# Nanobody substitutions at a ubiquitin-like domain

A lone cysteine, set among isoleucines on a strand, is the most distinctive residue of this site on a ubiquitin-like domain-containing protein from jawed vertebrates (Gnathostomata). The binder is a nanobody. Every structure and outcome here reflects a prediction model's judgment, and none comes from a laboratory measurement.

Target sequence: MGRTYQVSVIGMQGEKKTIDVANSEEEFNNMTVEKFKKKLAEKLPQEASDLSALRLLYTSKQLNDTDKFSDHGIKDKAIICIIIRLPGGR

Starting nanobody: EVQLLESGGGLVQPGGSLRLSCAASGRTFDIIVMAWFRQAPGKERELVSEIFGNGITVYADSVKGRFTISRDNSKNTLYLQMNSLKPEDTAVYYCNAASRRIRAGDIYWGQGTLVTVSS

Co-folded model of the target and the binder:
Amino acid sequence: MGRTYQVSVIGMQGEKKTIDVANSEEEFNNMTVEKFKKKLAEKLPQEASDLSALRLLYTSKQLNDTDKFSDHGIKDKAIICIIIRLPGGR
Amino acid sequence: EVQLLESGGGLVQPGGSLRLSCAASGRTFDIIVMAWFRQAPGKERELVSEIFGNGITVYADSVKGRFTISRDNSKNTLYLQMNSLKPEDTAVYYCNAASRRIRAGDIYWGQGTLVTVSS
């Protein structure tokens, strides 16, 4: 049923995990970073246990929670890095 | 913190080759991705290639088959081998690194090295 759109994340120890994002291009393009982080918390709870400290990096840019995947040109099978931001850093 | 210093840029004729280097120093063990970006006059900075800590590489469509990214971990040096150069490859090339630092999620940039492809 429908095509699955995916991205890969590079976790804290360098491991690659593939995450199902959406079943349509429209849903994928409109996926917000905030909603995607919630999916990460479900699938990778040890790496995404604190959503407020969780940051995502794509093509050397940190993604804002309100951004859509299409705002950054994120396509099916894109690679996104997980980083952790400590309190006091910006 | 990480310091990045590019070298290897210069003037080359179409069809020629250059090898760019980027020496990284400082707290380099936390680096999770390194990349080359370029900015041509009047254009926005664009990704050329990335190499991740697990060895996966990514290339912009415009450079696939012509450019090769690599990293020598023993020297903390990132390379970009550029072959079959075209005038549209003319740009300032920037080394980029991102670390997973506990106190700050840091993205580092070099000062850039100019590549000019012209007859």

Numbering runs sequentially along each chain. Substitutions are always in the binder, and each trial modifies the best design so far and is compared with it.

## CDR2 and CDR3 against the target's strands and loops

Problem 1: What does isoleucine 56 to valine do in CDR2?

Solution: Predicted affinity is essentially unchanged, and the substitution is not kept. Ile56 rests against the target's Lys16, whereas the shorter valine only grazes the target's Ile79. The Lys16 contact therefore seems to contribute little.

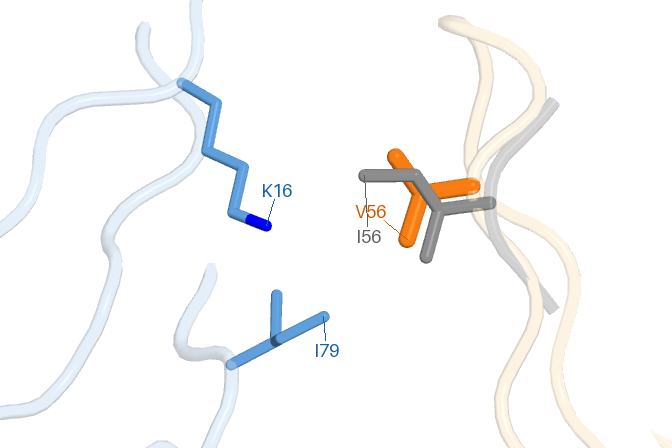
Isoleucine 56 to valine near target Lys16 and Ile79, with the old side chain gray, the new one orange and target residues blue. The close-ups each come from a single predicted structure, whose polar contacts are dashed; some don't hold up in repeat predictions, and the text doesn't count them.

Problem 2: How does CDR3 respond to arginine 103 to methionine with glycine 105 to arginine?

Solution: The pair is predicted to destabilize the complex greatly and is dropped. Arg103 lightly brushes the target's Leu86 and Gly89, while Gly105 has no consistent partner. The variant cannot be placed reliably. An arginine at 105 might be repelled by the target's Arg85, but neither substitution is tested alone.

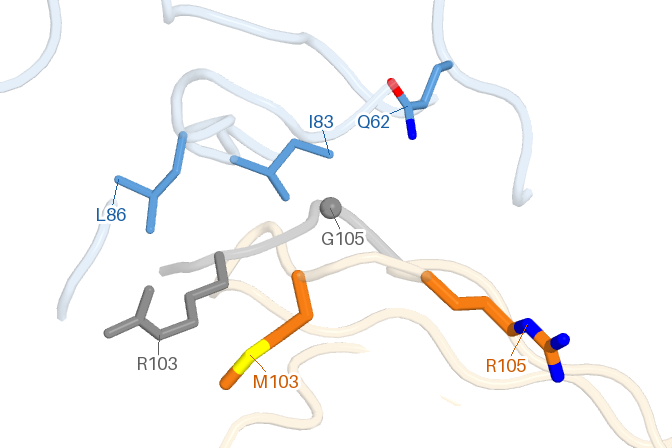
Arginine 103 to methionine and glycine 105 to arginine, laid onto the earlier pose beside target Gln62, Ile83 and Leu86.

Problem 3: What follows from phenylalanine 52 to tyrosine in CDR2 plus arginine 100 to glutamine in CDR3?

Solution: Predicted affinity falls, so neither is retained. Phe52 lies against the target's Ile79 and Cys81. Arg100 leans on the target's Met12 and hydrogen-bonds to its backbone. Two contact points change together and the new binding mode is uncertain, so the loss cannot be divided between them.

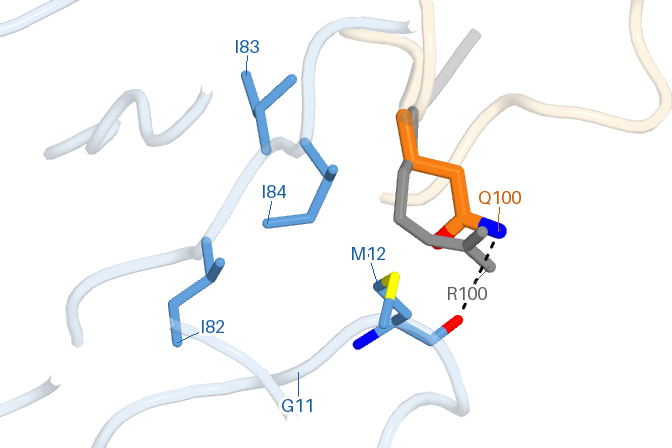
Arginine 100 to glutamine near target Gly11, Met12, Ile82, Ile83 and Ile84.

Problem 4: And phenylalanine 52 to tyrosine by itself?

Solution: This variant is expected to be a much weaker binder and is set aside. It has no dependable pose, although tyrosine adds only a hydroxyl. The surface formed by the target's Ile79 and Cys81 is largely nonpolar, and probably offers that group neither room nor a good hydrogen-bond partner.

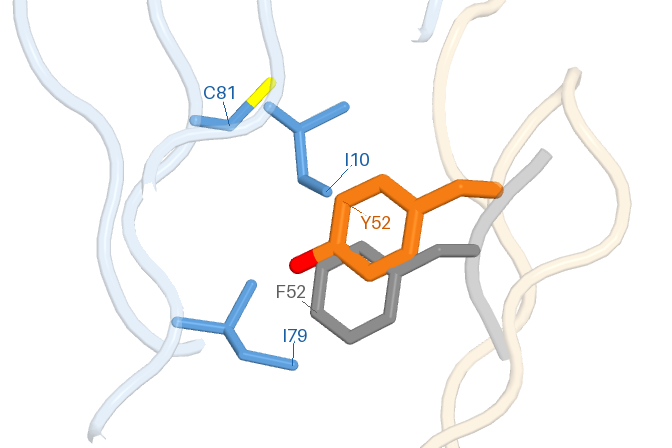
Phenylalanine 52 to tyrosine beside target Ile10, Ile79 and Cys81.

Problem 5: What is the effect of arginine 103 to tyrosine with glycine 105 to arginine?

Solution: The calculation strongly disfavors the pair, and the starting design stays. Arg103's light contacts with the target's Leu86 and Gly89 give way to an unresolved interface. Arginine at 105 is common to this trial and trial 2, which makes it a suspect, but both also remove Arg103.

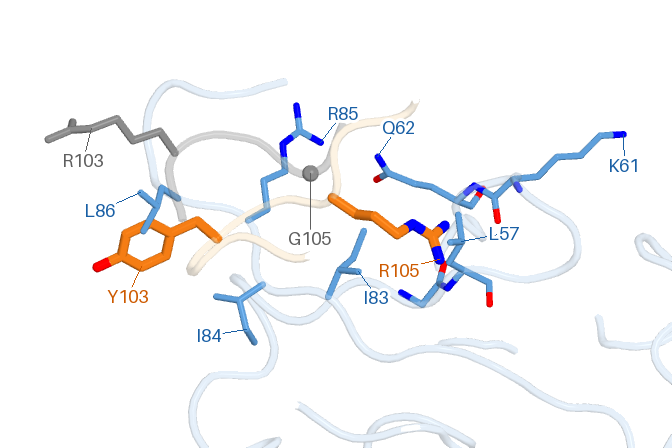
Arginine 103 to tyrosine and glycine 105 to arginine, overlaid on the earlier pose near target Leu57, Gln62, Arg85 and Leu86.

Problem 6: How does glutamate 50 to tyrosine fare in CDR2?

Solution: Predicted affinity falls sharply, and glutamate stays. Glu50 only just reaches the target's Thr59, and that slight contact does not explain why the variant finds no clear pose. The bulky ring may crowd the loop carrying Thr59 and Ser60, where the binder's Phe37 and Asn96 both make contact.

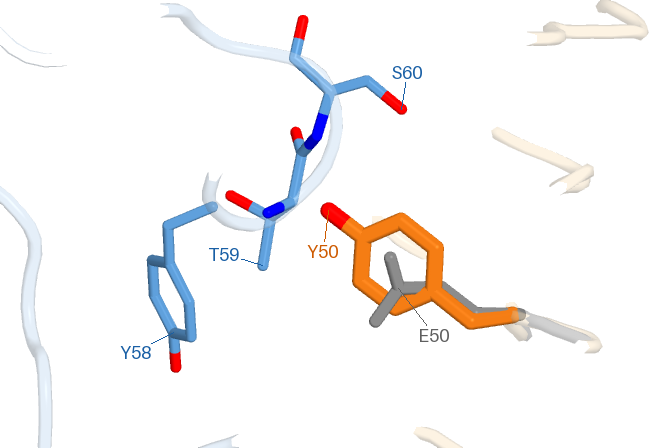
Glutamate 50 to tyrosine, laid onto the earlier pose by target Tyr58, Thr59 and Ser60.

Problem 7: What about phenylalanine 52 to threonine with arginine 103 to proline?

Solution: Together they are predicted to destabilize the complex severely and are discarded. No trustworthy arrangement emerges. Threonine is probably too small to cover the target's Ile79 and Cys81 as the ring does, while proline restricts the CDR3 backbone near the target's Leu86. Either could be responsible.

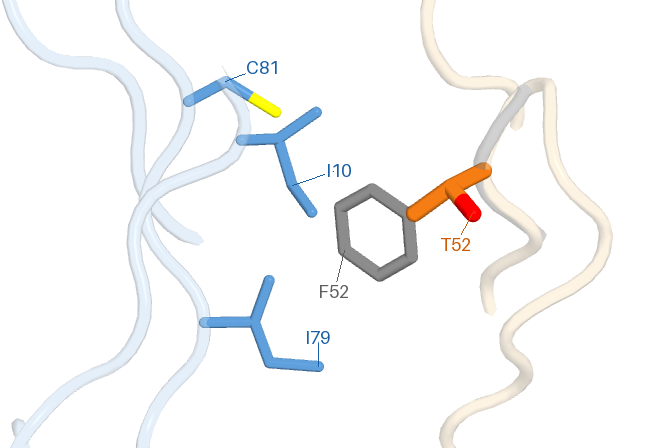
Phenylalanine 52 to threonine, overlaid on the earlier pose with target Ile10, Ile79 and Cys81.

## CDR3 beside the target's C-terminal stretch

Problem 8: What happens with serine 99 to leucine?

Solution: Leucine is predicted to stabilize the complex, and this becomes the best design so far. Like serine, it only skims the target's Ile83. The gains appear elsewhere: binder Phe52 now reaches target Ile10, and binder Arg103 hydrogen-bonds to the backbone of target Pro87. Leucine may act indirectly, by settling the shape of CDR3.

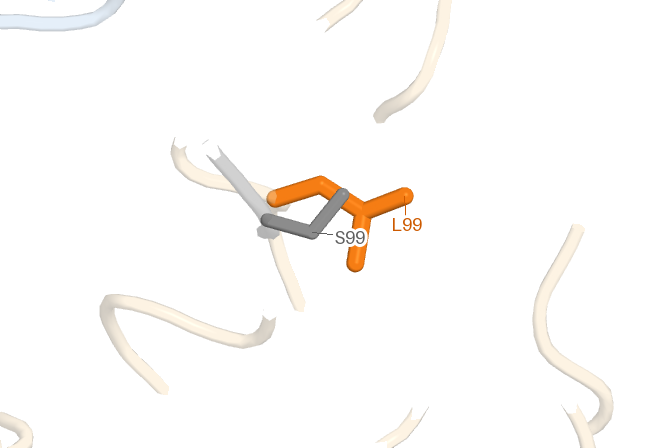
Serine 99 to leucine, with no target residue close enough to be drawn.

Problem 9: How do alanine 104 to serine and glycine 105 to aspartate affect the design?

Solution: Predicted affinity rises, and both are carried forward. Neither original residue has a lasting target contact. Ser104 now brushes the target's Gln62, Arg85 and Gly89, and Asp105 forms a salt bridge with Arg85. Elsewhere, binder Val33 gains contact with target Cys81, while binder Ile102 loses contact with target Ile83. The charge pairing plausibly helps, though this trial does not isolate it.

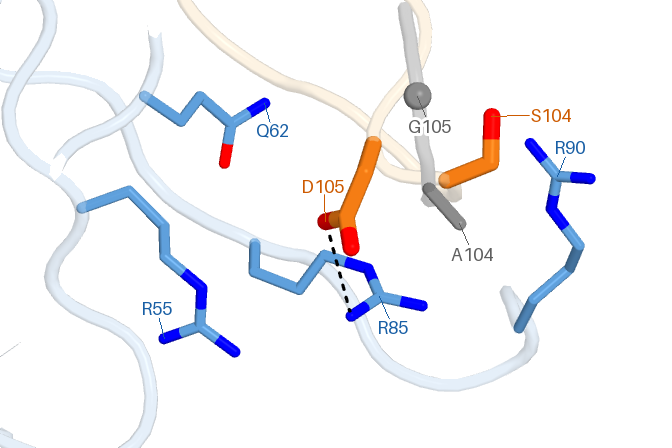
Alanine 104 to serine and glycine 105 to aspartate near target Arg55, Gln62, Arg85 and Arg90.

## Around the target's Met12, Gly14 and Cys81

Problem 10: What comes of glycine 53 to leucine in CDR2 and arginine 100 to leucine in CDR3?

Solution: The calculation favors the pair, and both are adopted. Gly53 has no regular partner, whereas Leu53 lies against the target's Gly14, whose lack of a side chain leaves room for a close approach. Leu100 preserves Arg100's contact with the target's Met12 and its backbone hydrogen bond to Ile84, suggesting that a nonpolar side chain suffices there. The gain, which could come from either leucine, occurs even though binder Ile32 leaves target Ile83 and binder Arg101 leaves Met12.

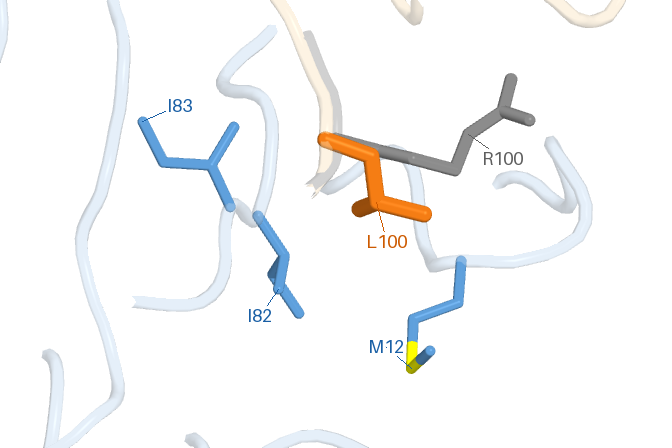
Arginine 100 to leucine beside target Met12, Ile82 and Ile83.

Problem 11: Where do valine 33 to leucine in CDR1 and arginine 101 to tyrosine in CDR3 lead?

Solution: The result is expected to be a weaker binder and is not kept. Leu33 meets the target's Cys81 just as valine does. Tyr101 retains arginine's contact with the target's Leu86 and adds Ile84. These contacts do not explain the decline, and they show that touching more of the target need not improve a prediction.

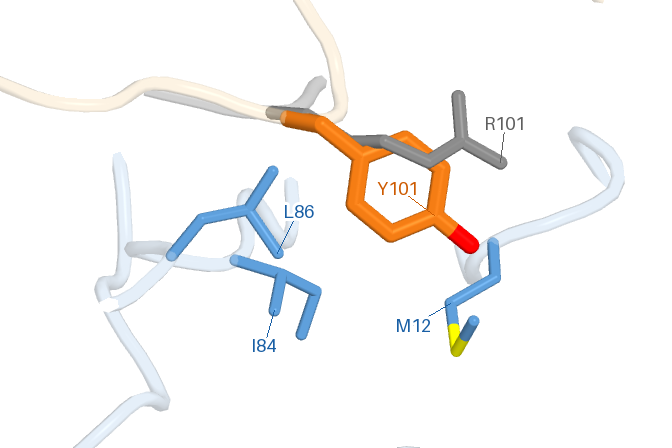
Arginine 101 to tyrosine near target Met12, Ile84 and Leu86.

Problem 12: What do phenylalanine 52 to serine and isoleucine 56 to threonine do in CDR2?

Solution: Predicted affinity falls steeply, and both are rejected. Phe52 spans the target's Ile10, Ile79 and Cys81, and Ile56 contacts its Lys16. With small polar residues in their place, the model cannot settle on a pose. Losing the ring is the likelier cause, since position 56 tolerates valine, but threonine is not tested separately.

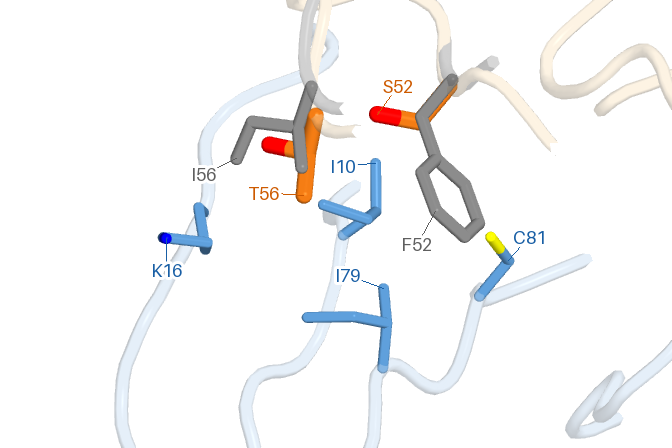
Phenylalanine 52 to serine and isoleucine 56 to threonine with target Ile10, Lys16, Ile79 and Cys81.

## The Gln62 flank and the CDR2 face

Problem 13: What is the outcome of arginine 101 to phenylalanine with aspartate 105 to leucine?

Solution: The pair is heavily disfavored by the calculation and goes no further. Arg101 rests on the target's Leu86, and Asp105 by now hydrogen-bonds to its Gln62. The variant's placement is too uncertain to reveal new contacts. Both designs with a ring at 101 score below their parent, but each carries a second substitution.

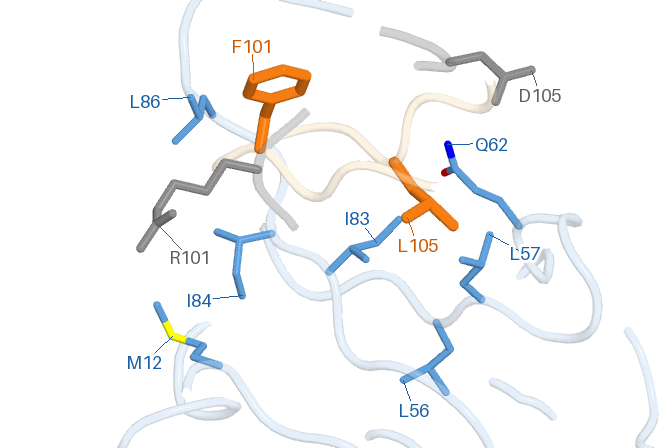
Arginine 101 to phenylalanine and aspartate 105 to leucine, laid onto the earlier pose near target Met12, Gln62, Ile84 and Leu86.

Problem 14: What changes with asparagine 54 to glycine in CDR2 and aspartate 106 to glycine in CDR3?

Solution: This design is expected to be a stronger binder and becomes the best design so far. Asn54 contacts the target's Gly14 and hydrogen-bonds to its backbone, while Gly54 only grazes it. Position 106 has no stable contact before or after. However, binder Leu53 now reaches target Gln13, binder Val58 meets target Ile79, and binder Asp105 bonds to Gln62 through the backbone. Glycine's flexibility, at either position, may let neighboring residues fit better.

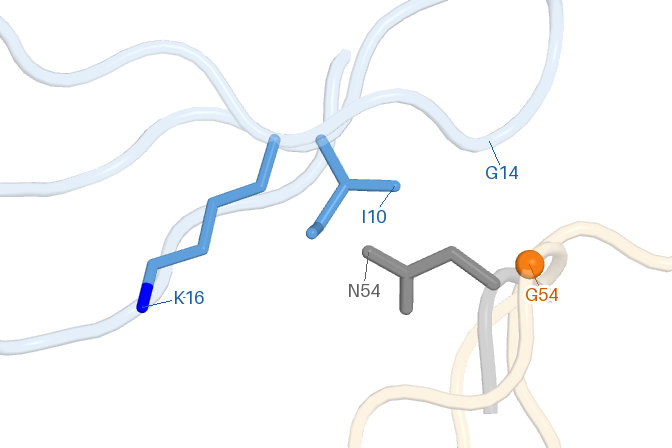
Asparagine 54 to glycine near target Ile10, Gly14 and Lys16.

Problem 15: How does this design take phenylalanine 52 to tyrosine with aspartate 105 to leucine?

Solution: A large destabilization of the complex is predicted, and neither is kept. No credible pose remains in which to assess Phe52's contacts with the target's Ile10, Ile79 and Cys81, or Asp105's bond to its Gln62. Tyrosine alone has a similarly large effect in trial 4, so it could account for this result without leucine.

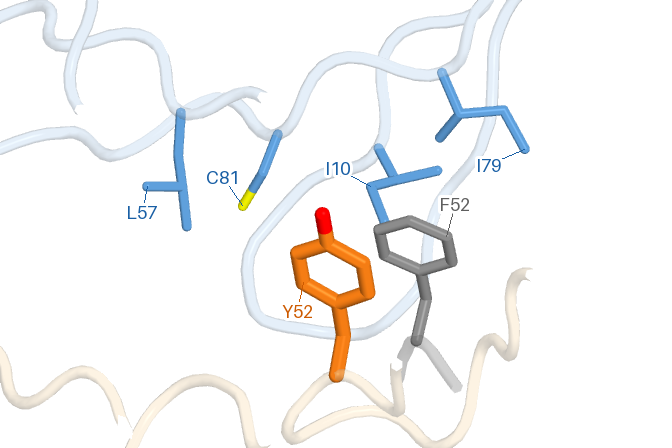
Phenylalanine 52 to tyrosine among target Ile10, Leu57, Ile79 and Cys81.

Problem 16: What does aspartate 105 to tyrosine do alone?

Solution: Predicted affinity holds about level, and aspartate stays. The backbone hydrogen bond to the target's Gln62 disappears, and Tyr105 finds no consistent partner. Neither that bond nor the negative charge appears essential in this design, which cautions against crediting Asp105 alone for trial 9.

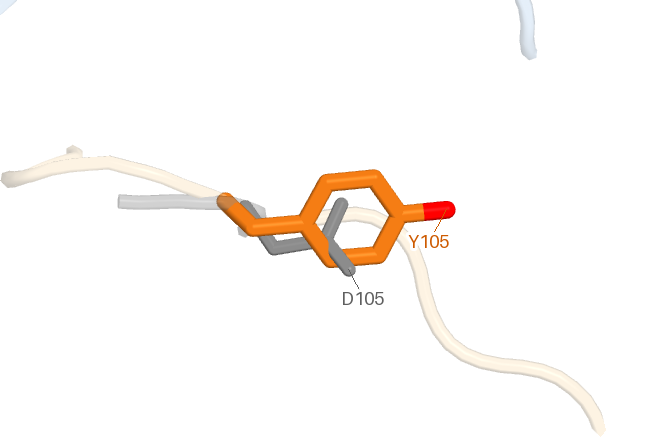
Aspartate 105 to tyrosine, with no target residue near enough to be shown.

## What this target wants from a binder

The best design overall comes from trial 14. It carries Leu53, Gly54, Leu99, Leu100, Ser104, Asp105 and Gly106. Its interface is modelled with confidence, and its predicted affinity is far above that of the start.

Final nanobody: EVQLLESGGGLVQPGGSLRLSCAASGRTFDIIVMAWFRQAPGKERELVSEIFLGGITVYADSVKGRFTISRDNSKNTLYLQMNSLKPEDTAVYYCNAALLRIRSDGIYWGQGTLVTVSS

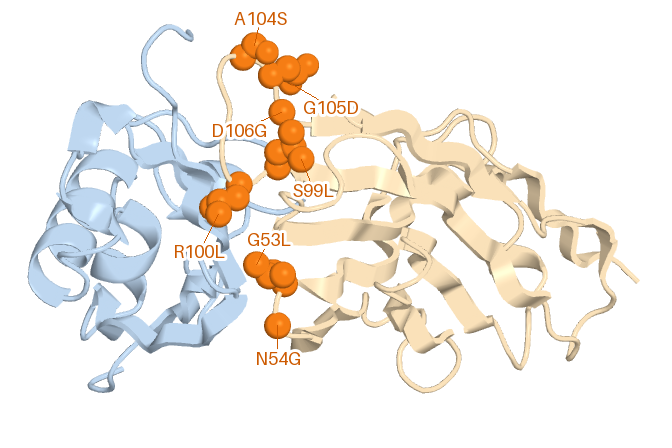
The whole final complex, with the target pale blue, the binder pale orange and side chains that differ from the start as orange spheres.

The predictions favor a nonpolar cover for the target's Ile10, Ile79 and Cys81, centered on binder Phe52 and flanked by Val33 and Val58. They also favor designs with leucines at binder positions 53 and 100, against the target's Gln13–Gly14 and Met12, and with Leu99 and glycines at 54 and 106, which probably act through loop shape.

In the favored model, CDR3 pairs backbone to backbone with the target: Leu100 with Ile84, Ile102 with Ile84 and Leu86, and Arg103 with Arg90. The binder's Arg101 and Arg103 lie against target Leu86, and its Ile107 against Leu57. Binder Phe37 and Asn96 hold target Ser60, the latter by a hydrogen bond.

The calculations argue most clearly against tyrosine at binder position 50 or 52. On the weaker evidence of paired substitutions, they also disfavor small polar residues at 52, leucine at 33, rings at 101, replacing Arg103, and arginine or leucine at 105. Valine at 56 and tyrosine at 105 are predicted to make little difference.